# Side-chain swaps in an antibody Fv against a bacterial toxin

The target is a bacterial toxin: MIDLAKITGFDWDDGNARKNDKHDVSTAEAEQIFFNDPLLLLADGKHSQGESRFHALGKTDEGRTLHITFTLRKAGEKIRVISARDMHRKERKIYEQTT

The starting Fv, numbered sequentially along each chain: VH: EVQLVQSGAEVKKPGASVKVSCKASGYTFTEQITHWVRQAPGQGLEWIGGIYSRHGDTKYRQKFQGRVTMTADTSTSTVYMELSSLRSEDTAVYYCARGRRDGFDLSGNPALDVWGQGTLVTVSS VL: DVQVTQSPSSLSASVGDRVTITCRSSQSLSEYILYNALSWYLHKPGKAPQLLIYEASNRASGVPDRFSGSGSGTDFTLTISSLQPEDFATYYCMQSLKRPRTFGQGTKVEIK

The predicted pose of the binder on its target:
């Protein structure tokens, strides 16, 4: 379970910043969804060897609807974005239905 | 201090409209959804709808569709809810509430953490 | 619409009593999200509702330790471990998994 009260910021380096350029999503846009309502944390996280992954649906300041895959670093205090992209149709439906 | 302050009580006749204001302070208004909830005498709480402040996107409970309009004025950090074609059944206390938790908190939508003081709307002939 | 049903509709209790209120949802409130989209509110006449519990089990800021929430999926419980004079109120659960957001019918806690 994510302890949302522990999170204080983001963990960026060249590796994850460049990966998100593929979908034309800036680091600023990826961060914004974590501050804007509504934000959904999806239950359907992928099981991976040695690292839990989480998924979020949210909006940028300009209204762009993103899907973010992330993990937690620094003892659960930092969000490390793994992938940021526009929502697919199914994800948008869930987002609209819930928000 | 995080606050939602609503406009004062209203008395209306059936068929009229009412517009209730909700002024926010102490948080980043443009990042939030403001919700409206009412309680009729002797009844429970009923969600009416919500508005996302930055873009003015609205979602309404179906029973109010066509009679309710929510707007946001980001320059004054104020949300308005207008309910038209009033009936006696619309007599209620109307509350605004925000949907984001305090602080750096990622569970923004599941709960209504700060509420306005309420606005009594009385509809009588 | 997702329906939530509270039990009991009312109860009488004395200061110091343990009080338990249940909320049952017509469908799982964690179906596709990481948490339970269930919250608890306290409401006194003439006052705004006050958030007590969010995500089924987390106390809101400033809420005393005597309030606790538990449960998951479809079945949820609010517990007041030692009832205080200021706790006589009506309590509501609310689901926020799907629109419209819906409240339970309320549980009125009265002094015995």
């Amino acid at each position: 379970m994510i302890d949302l009260a522990k999170i204080t910021g983001f963990d960026w380096d060249d590796g994850n910043a460049r990966k998100n350029d593929k979908h034309d999503v800036s680091t600023a846009e990826a961060e914004q969804i974590f501050f804007n309502d509504p934000l959904l944390l999806l239950a359907d996280g992928k099981h991976s060897q040695g690292e839990s992954r989480f998924h979020a649906l949210g909006k940028t300041d300009e209204g762009r609807t993103l899907h973010i895959t992330f993990t937690l670093r620094k003892a659960g205090e930092k969000i490390r974005v793994i992938s940021a992209r526009d929502m697919h149709r199914k994800e948008r439906k869930i987002y609209e239905q819930t928000t | 201090e995080v606050q939602l302050v609503q406009s004062g009580a209203e008395v209306k006749k059936p068929g009229a409209s009412v517009k209730v204001s909700c002024k926010a302070s102490g948080y980043t208004f443009t990042e939030q959804i403001t919700h409206w909830v009412r309680q009729a005498p002797g009844q429970g709480l009923e969600w009416i709808g919500g508005i996302y402040s930055r873009h003015g996107d609205t979602k309404y409970r179906q029973k109010f569709q066509g009679r309710v309009t929510m707007t946001a004025d980001t320059s004054t950090s104020t949300v308005y809810m207008e309910l038209s074609s009033l009936r006696s059944e619309d007599t209620a206390v109307y509350y605004c509430a925000r949907g984001r938790r305090d602080g750096f908190d990622l569970s923004g939508n599941p709960a209504l953490d700060v509420w306005g003081q309420g606005t009594l709307v009385t509809v009588s002939s | 619409d997702v329906q939530v049903t509270q039990s009991p509709s009312s109860l009488s209790a004395s200061v110091g009593d343990r009080v338990t209120i249940t909320c049952r949802s017509s469908q799982s409130l964690s179906e596709y999200i990481l948490y339970n989209a269930l919250s608890w509110y306290l409401h006194k006449p003439g006052k705004a509702p006050q958030l007590l519990i969010y995500e089924a089990s987390n106390r809101a800021s400033g809420v005393p330790d005597r309030f606790s929430g538990s449960g998951s999926g479809t079945d949820f419980t609010l517990t007041i471990s030692s009832l205080q004079p200021e706790d006589f109120a009506t309590y509501y659960c609310m689901q926020s998994l799907k629109r419209p957001r819906t409240f339970g019918q309320g549980t009125k806690v009265e002094i015995k």

Every structure here, and every verdict on binding, is computed rather than measured.

## 1. Heavy-chain R54→N and F104→Y

Heavy-chain R54 forms a salt bridge with target D61, while heavy-chain F104 rests against target I7, T8 and F35. After R54→N and F104→Y, does the binder attach better?

Result: No, it is predicted to attach less well. No reliable pose emerges, and we cannot apportion blame between simultaneous swaps.

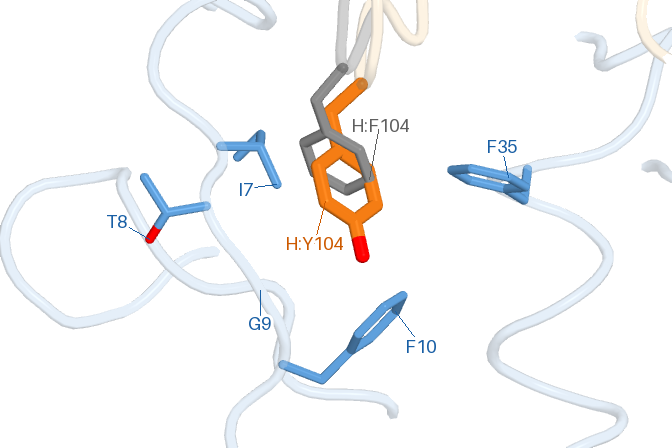
Heavy-chain F104→Y beside target I7, T8, G9, F10 and F35, with the old side chain gray, the new orange and the target's residues blue. Only one of the repeated predictions is pictured each time, with dashes for its possible hydrogen bonds; the description keeps to bonds found in a majority of the models.

## 2. Heavy-chain R54→N

Take that CDR-H2 arginine, the partner of target D61, alone. Does the R54→N variant show enhanced affinity over the running best?

Result: No, predicted affinity is diminished, and the pose is uncertain. Asparagine is shorter and uncharged, so losing the salt bridge is the likely cost.

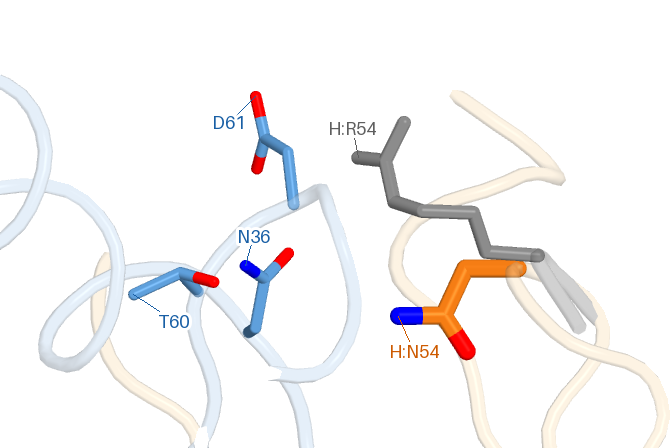
Heavy-chain R54→N, laid onto the earlier design's pose, near target N36, T60 and D61.

## 3. Heavy-chain R54→T

Threonine offers a hydroxyl where arginine paired with target D61. Does R54→T improve binding?

Result: No, it makes computed binding worse. The complex cannot be placed with confidence, but a short, neutral side chain again seems a poor substitute for a charge pair.

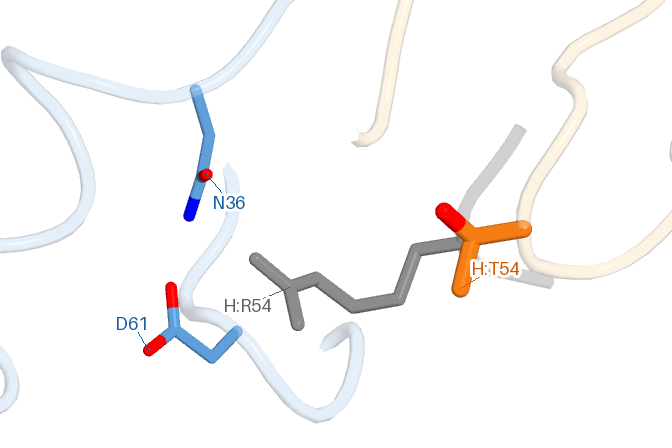
Heavy-chain R54→T beside target N36 and D61.

## 4. Heavy-chain N109→E

Heavy-chain N109, in CDR-H3, only grazes target D37. Suppose someone swapped in glutamate. Would that be an upgrade?

Result: No, a large predicted downgrade, with no dependable pose. A negative charge near target D37 may well be repelled.

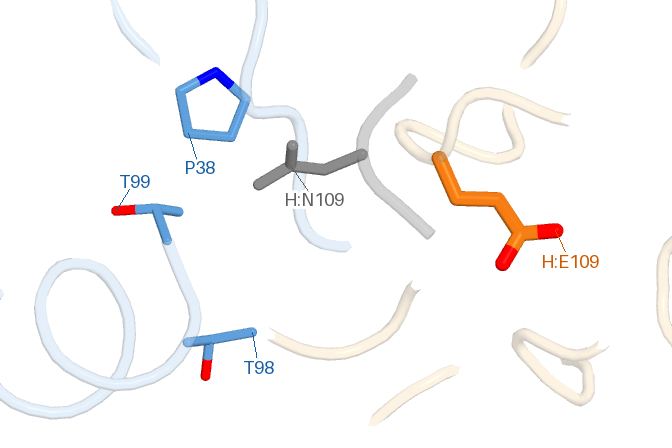
Heavy-chain N109→E with target P38, T98 and T99.

## 5. Heavy-chain L106→M

Also in CDR-H3, heavy-chain L106 nestles against target L4, F34 and L39. After L106→M, does the binder attach better?

Result: No, it is expected to attach far less well. With the pose unresolved, we can only infer that this hydrophobic patch prefers leucine's compact, branched shape to a longer, flexible one.

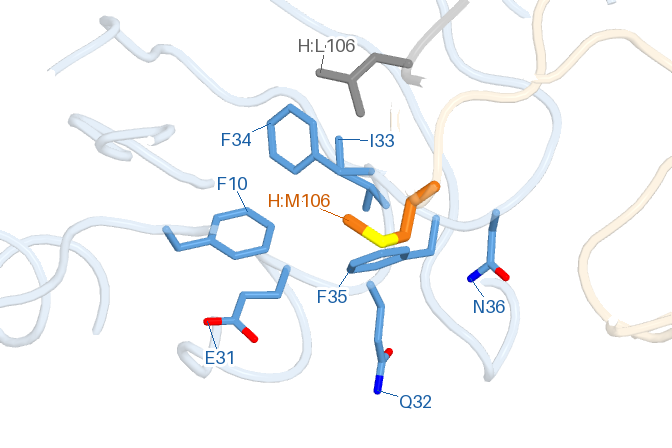
Heavy-chain L106→M, laid onto the earlier design's pose, with target F10 and E31 through N36.

## 6. Heavy-chain Q32→K

Heavy-chain Q32, in CDR-H1, brushes target D37. Does the Q32→K variant show enhanced affinity?

Result: Yes, predicted affinity is enhanced, and this becomes the running best. The lysine only skims target F35 and D37. Elsewhere, heavy-chain R54 gains a hydrogen bond to target N36, and light-chain L34 leaves target I2. Positive charge near the aspartate plausibly helps even without a salt bridge.

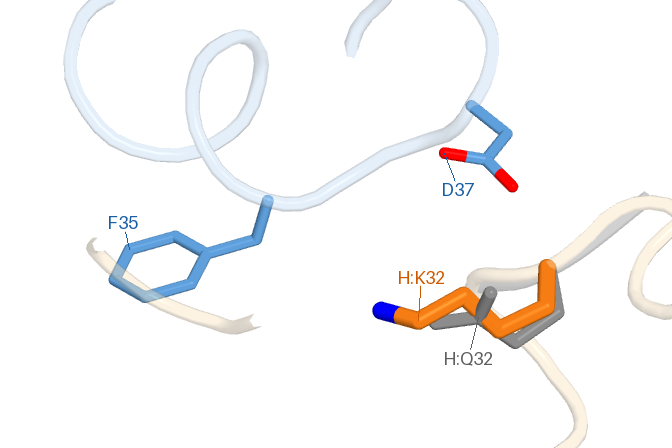
Heavy-chain Q32→K beside target F35 and D37.

## 7. Light-chain L97→S

In CDR-L3, the backbone of light-chain L97 hydrogen-bonds to target T98. Does L97→S improve binding?

Result: No, modelled binding is worse. That bond disappears, as does one between the heavy-chain I33 backbone and target D37, despite new contacts elsewhere. Serine has the same backbone atoms, so leucine may help by holding the loop in position.

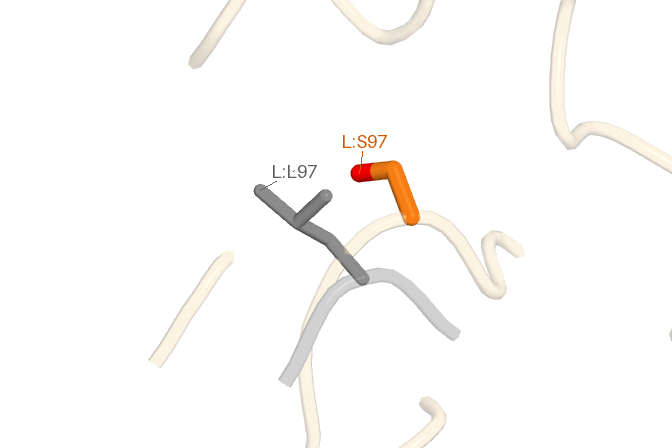
Light-chain L97→S, with no target residue close enough to draw.

## 8. Heavy-chain R54→P

Heavy-chain R54 now engages both target N36 and D61. Suppose someone swapped in proline. Would that be an upgrade?

Result: No, a predicted downgrade. Proline makes no lasting contact with the target. Like asparagine and threonine, it lacks arginine's reach and charge, which probably explains all three outcomes.

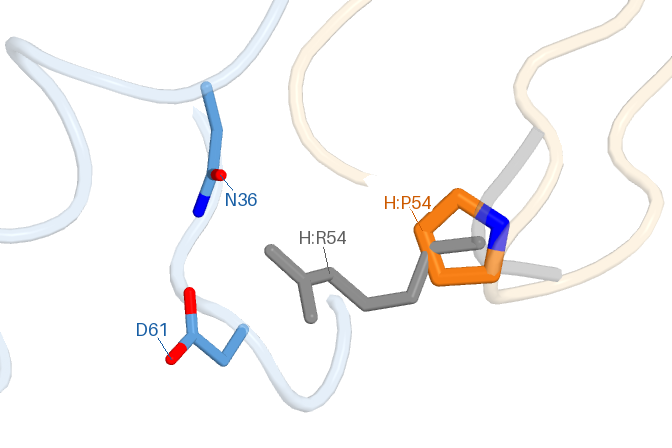
Heavy-chain R54→P beside target N36 and D61.

## 9. Heavy-chain G103→E and L106→Y

In the running best's CDR-H3, heavy-chain G103 lightly touches target F34 and F35, and heavy-chain L106 sits against target L4 and F34. After G103→E and L106→Y, does the binder attach better?

Result: No, it is predicted to attach far less well, and no trustworthy pose appears. Both swaps add bulk and polarity beside a hydrophobic surface, so either could be responsible.

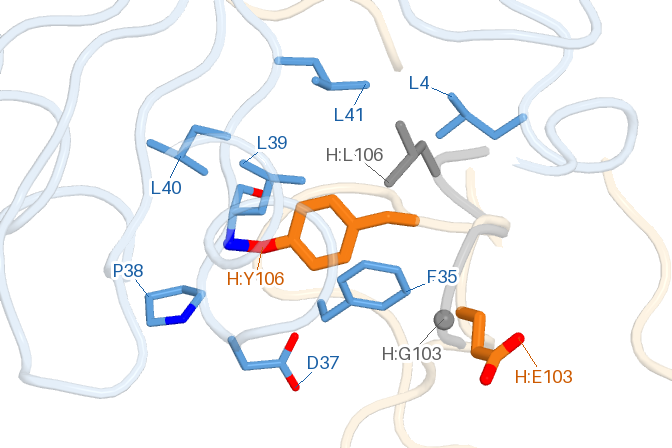
Heavy-chain G103→E and L106→Y with target L4, F35 and D37 through L41.

## 10. Heavy-chain I33→V

Heavy-chain I33, in CDR-H1, leans on target D37 and P38, and its backbone hydrogen-bonds to that aspartate. Does the I33→V variant show enhanced affinity?

Result: No, computed affinity is diminished. Valine scarcely reaches target P38, and the hydrogen bond is gone. Isoleucine's extra carbon apparently keeps this contact snug.

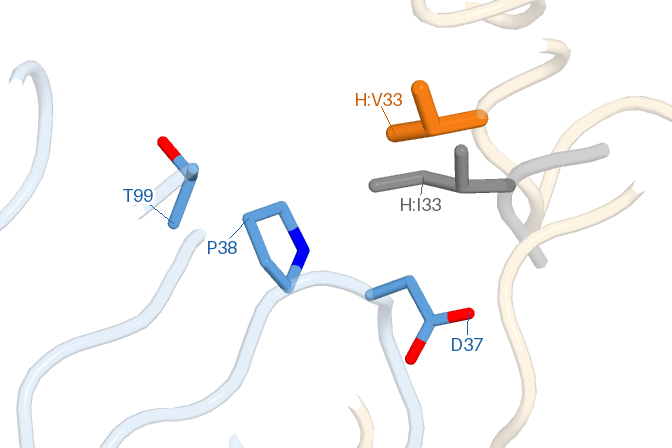
Heavy-chain I33→V beside target D37, P38 and T99.

## 11. Heavy-chain I33→W

Now put a large ring where isoleucine meets target D37 and P38. Does I33→W improve binding?

Result: No, it makes predicted binding far worse. There is no settled pose to inspect, but crowding is likely. Taken with valine, this suggests a space sized for isoleucine.

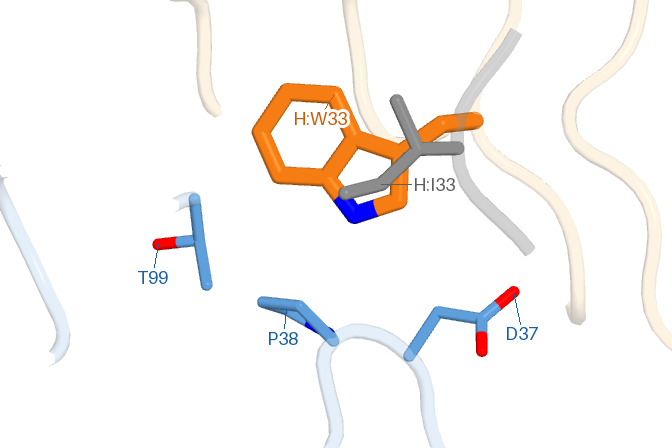
Heavy-chain I33→W beside target D37, P38 and T99.

## 12. Light-chain R99→A

Light-chain R99, in CDR-L3, hydrogen-bonds to the backbone of target E96, pairs backbone to backbone with target Q97 and lies against target T99. Would swapping in alanine be an upgrade?

Result: Yes, a large predicted upgrade, and it joins heavy-chain Q32→K in the running best. Alanine keeps only the backbone bond. Heavy-chain I33 now meets target T99, and heavy-chain K59 trades its salt bridge with target E96 for hydrogen bonds to the backbones of target E96 and T98. Despite its contacts, the arginine may have kept the target's tail from settling against the heavy chain.

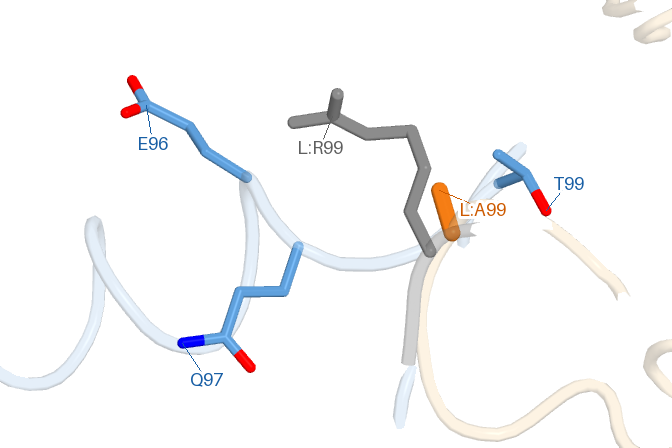
Light-chain R99→A beside target E96, Q97 and T99.

## 13. Heavy-chain H55→F and R100→E

Heavy-chain H55, in CDR-H2, hydrogen-bonds to the target D61 backbone and touches target E62. Heavy-chain R100, in CDR-H3, salt-bridges target D37, bonds to the target F34 backbone and contacts target L39. After H55→F and R100→E, does the binder attach better?

Result: No, it is predicted to attach far less well, with no convincing pose. Phenylalanine cannot make histidine's hydrogen bond, and glutamate reverses a charge facing an aspartate. Either or both may be at fault.

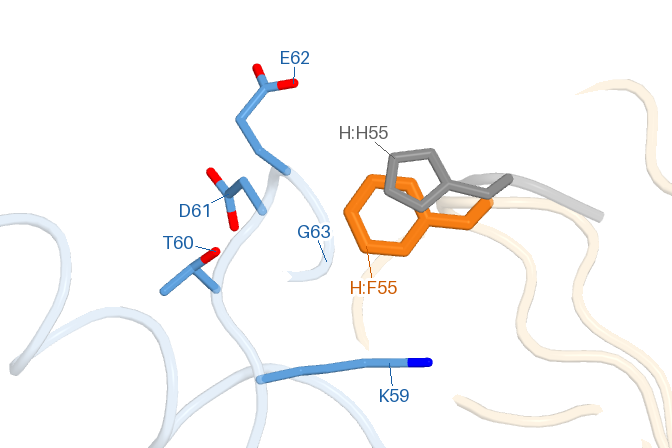
Heavy-chain H55→F, laid onto the earlier design's pose, with target K59 through G63.

## 14. Heavy-chain N109→T and D113→G

In CDR-H3, heavy-chain N109 now grazes target L39, while heavy-chain D113 has no consistent target contact. Does the variant with N109→T and D113→G show enhanced affinity?

Result: Yes, modelled affinity is enhanced, and both swaps enter the running best. Neither position gains a contact, but heavy-chain K32 and R101 form salt bridges with target D37, the arginine also bonding to the target F34 backbone. Heavy-chain R100 loses its bridge to target D37 and its contact with target L39, and heavy-chain F104 leaves target I79. The loop seems to rearrange, though we cannot credit either swap alone.

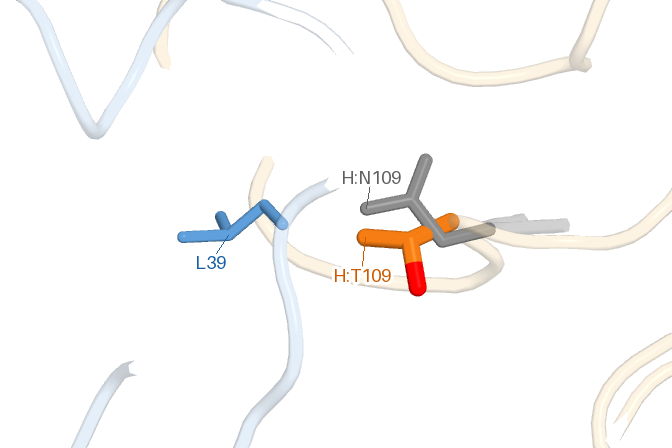
Heavy-chain N109→T beside target L39.

## 15. Heavy-chain T109→M

Heavy-chain T109 only just reaches target L39. Does T109→M improve binding?

Result: No, it is predicted to be roughly neutral, so threonine stays. Methionine settles against target L39 and L41, but heavy-chain K32 loses its salt bridge with target D37. Perhaps gain and loss cancel.

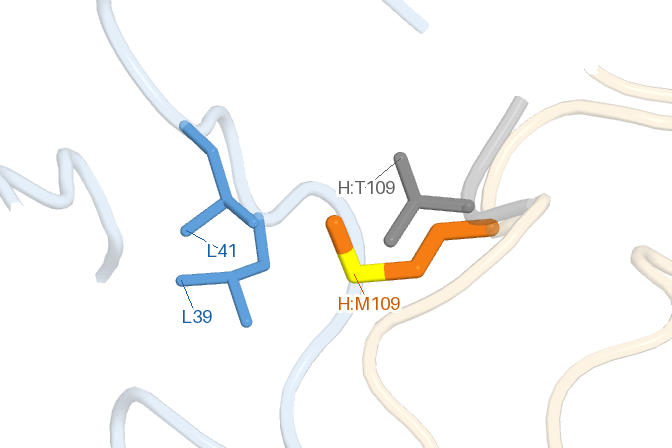
Heavy-chain T109→M beside target L39 and L41.

## 16. Light-chain A99→T

Light-chain A99 pairs backbone to backbone with target Q97. Suppose someone swapped in threonine. Would that be an upgrade?

Result: No, the prediction is more of a wash, so alanine stays. Threonine keeps that bond and adds another to the same backbone. It is presumably small enough to fit, while its new bond may merely replace one to water.

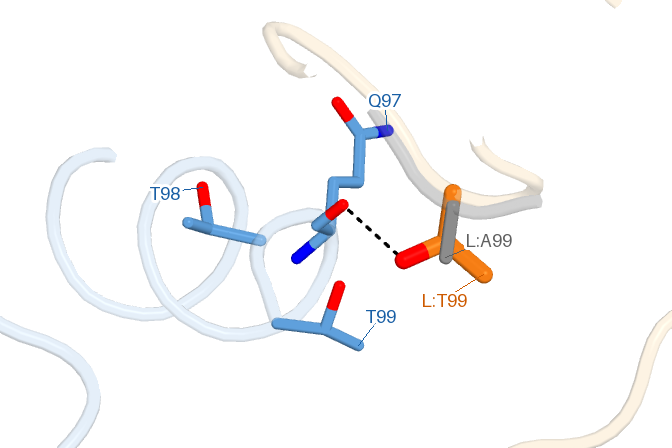
Light-chain A99→T beside target Q97, T98 and T99.

## What does this target want?

The overall best is variant 14, which carries heavy-chain Q32→K, N109→T and D113→G with light-chain R99→A. It is predicted to bind far better than the start, in a confidently modelled pose.

Its sequence: VH: EVQLVQSGAEVKKPGASVKVSCKASGYTFTEKITHWVRQAPGQGLEWIGGIYSRHGDTKYRQKFQGRVTMTADTSTSTVYMELSSLRSEDTAVYYCARGRRDGFDLSGTPALGVWGQGTLVTVSS VL: DVQVTQSPSSLSASVGDRVTITCRSSQSLSEYILYNALSWYLHKPGKAPQLLIYEASNRASGVPDRFSGSGSGTDFTLTISSLQPEDFATYYCMQSLKAPRTFGQGTKVEIK

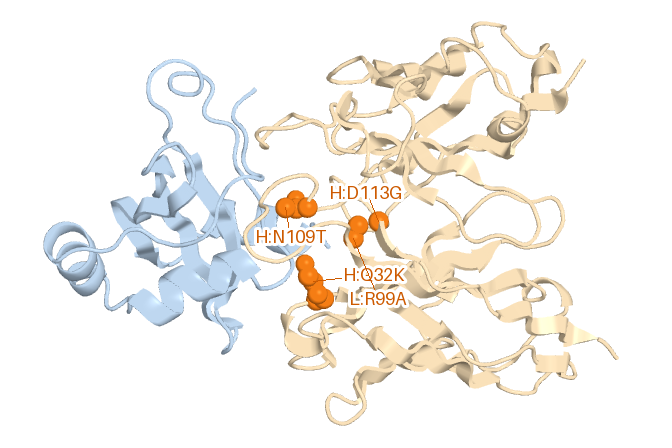
The whole final complex, target pale blue and binder pale orange, with side chains that differ from the start as orange spheres.

The predictions favor positive charge facing the target's loop aspartates: heavy-chain R54 at target D61, and heavy-chain K32 and R101 at target D37. They also favor closely fitted hydrophobic side chains, with isoleucine at heavy-chain 33 and leucine at heavy-chain 106, the latter against target L4, I7, F34 and F70. Heavy-chain F104 covers target I7 through F10 and F35, and heavy-chain H55 bonds to the target D61 backbone, though neither is varied alone.

Light-chain Y32 and L34, unchanged throughout, pair with the backbones of target A43 and L41. At light-chain 99, the predictions favor a small residue, alanine or threonine, that keeps the backbone bond to target Q97, with leucine retained at light-chain 97.

What should we avoid? The predictions argue against short, neutral residues at heavy-chain 54, glutamate at heavy-chain 109, valine or tryptophan at heavy-chain 33, methionine at heavy-chain 106, and a long arginine at light-chain 99, where the target's tail appears to need room.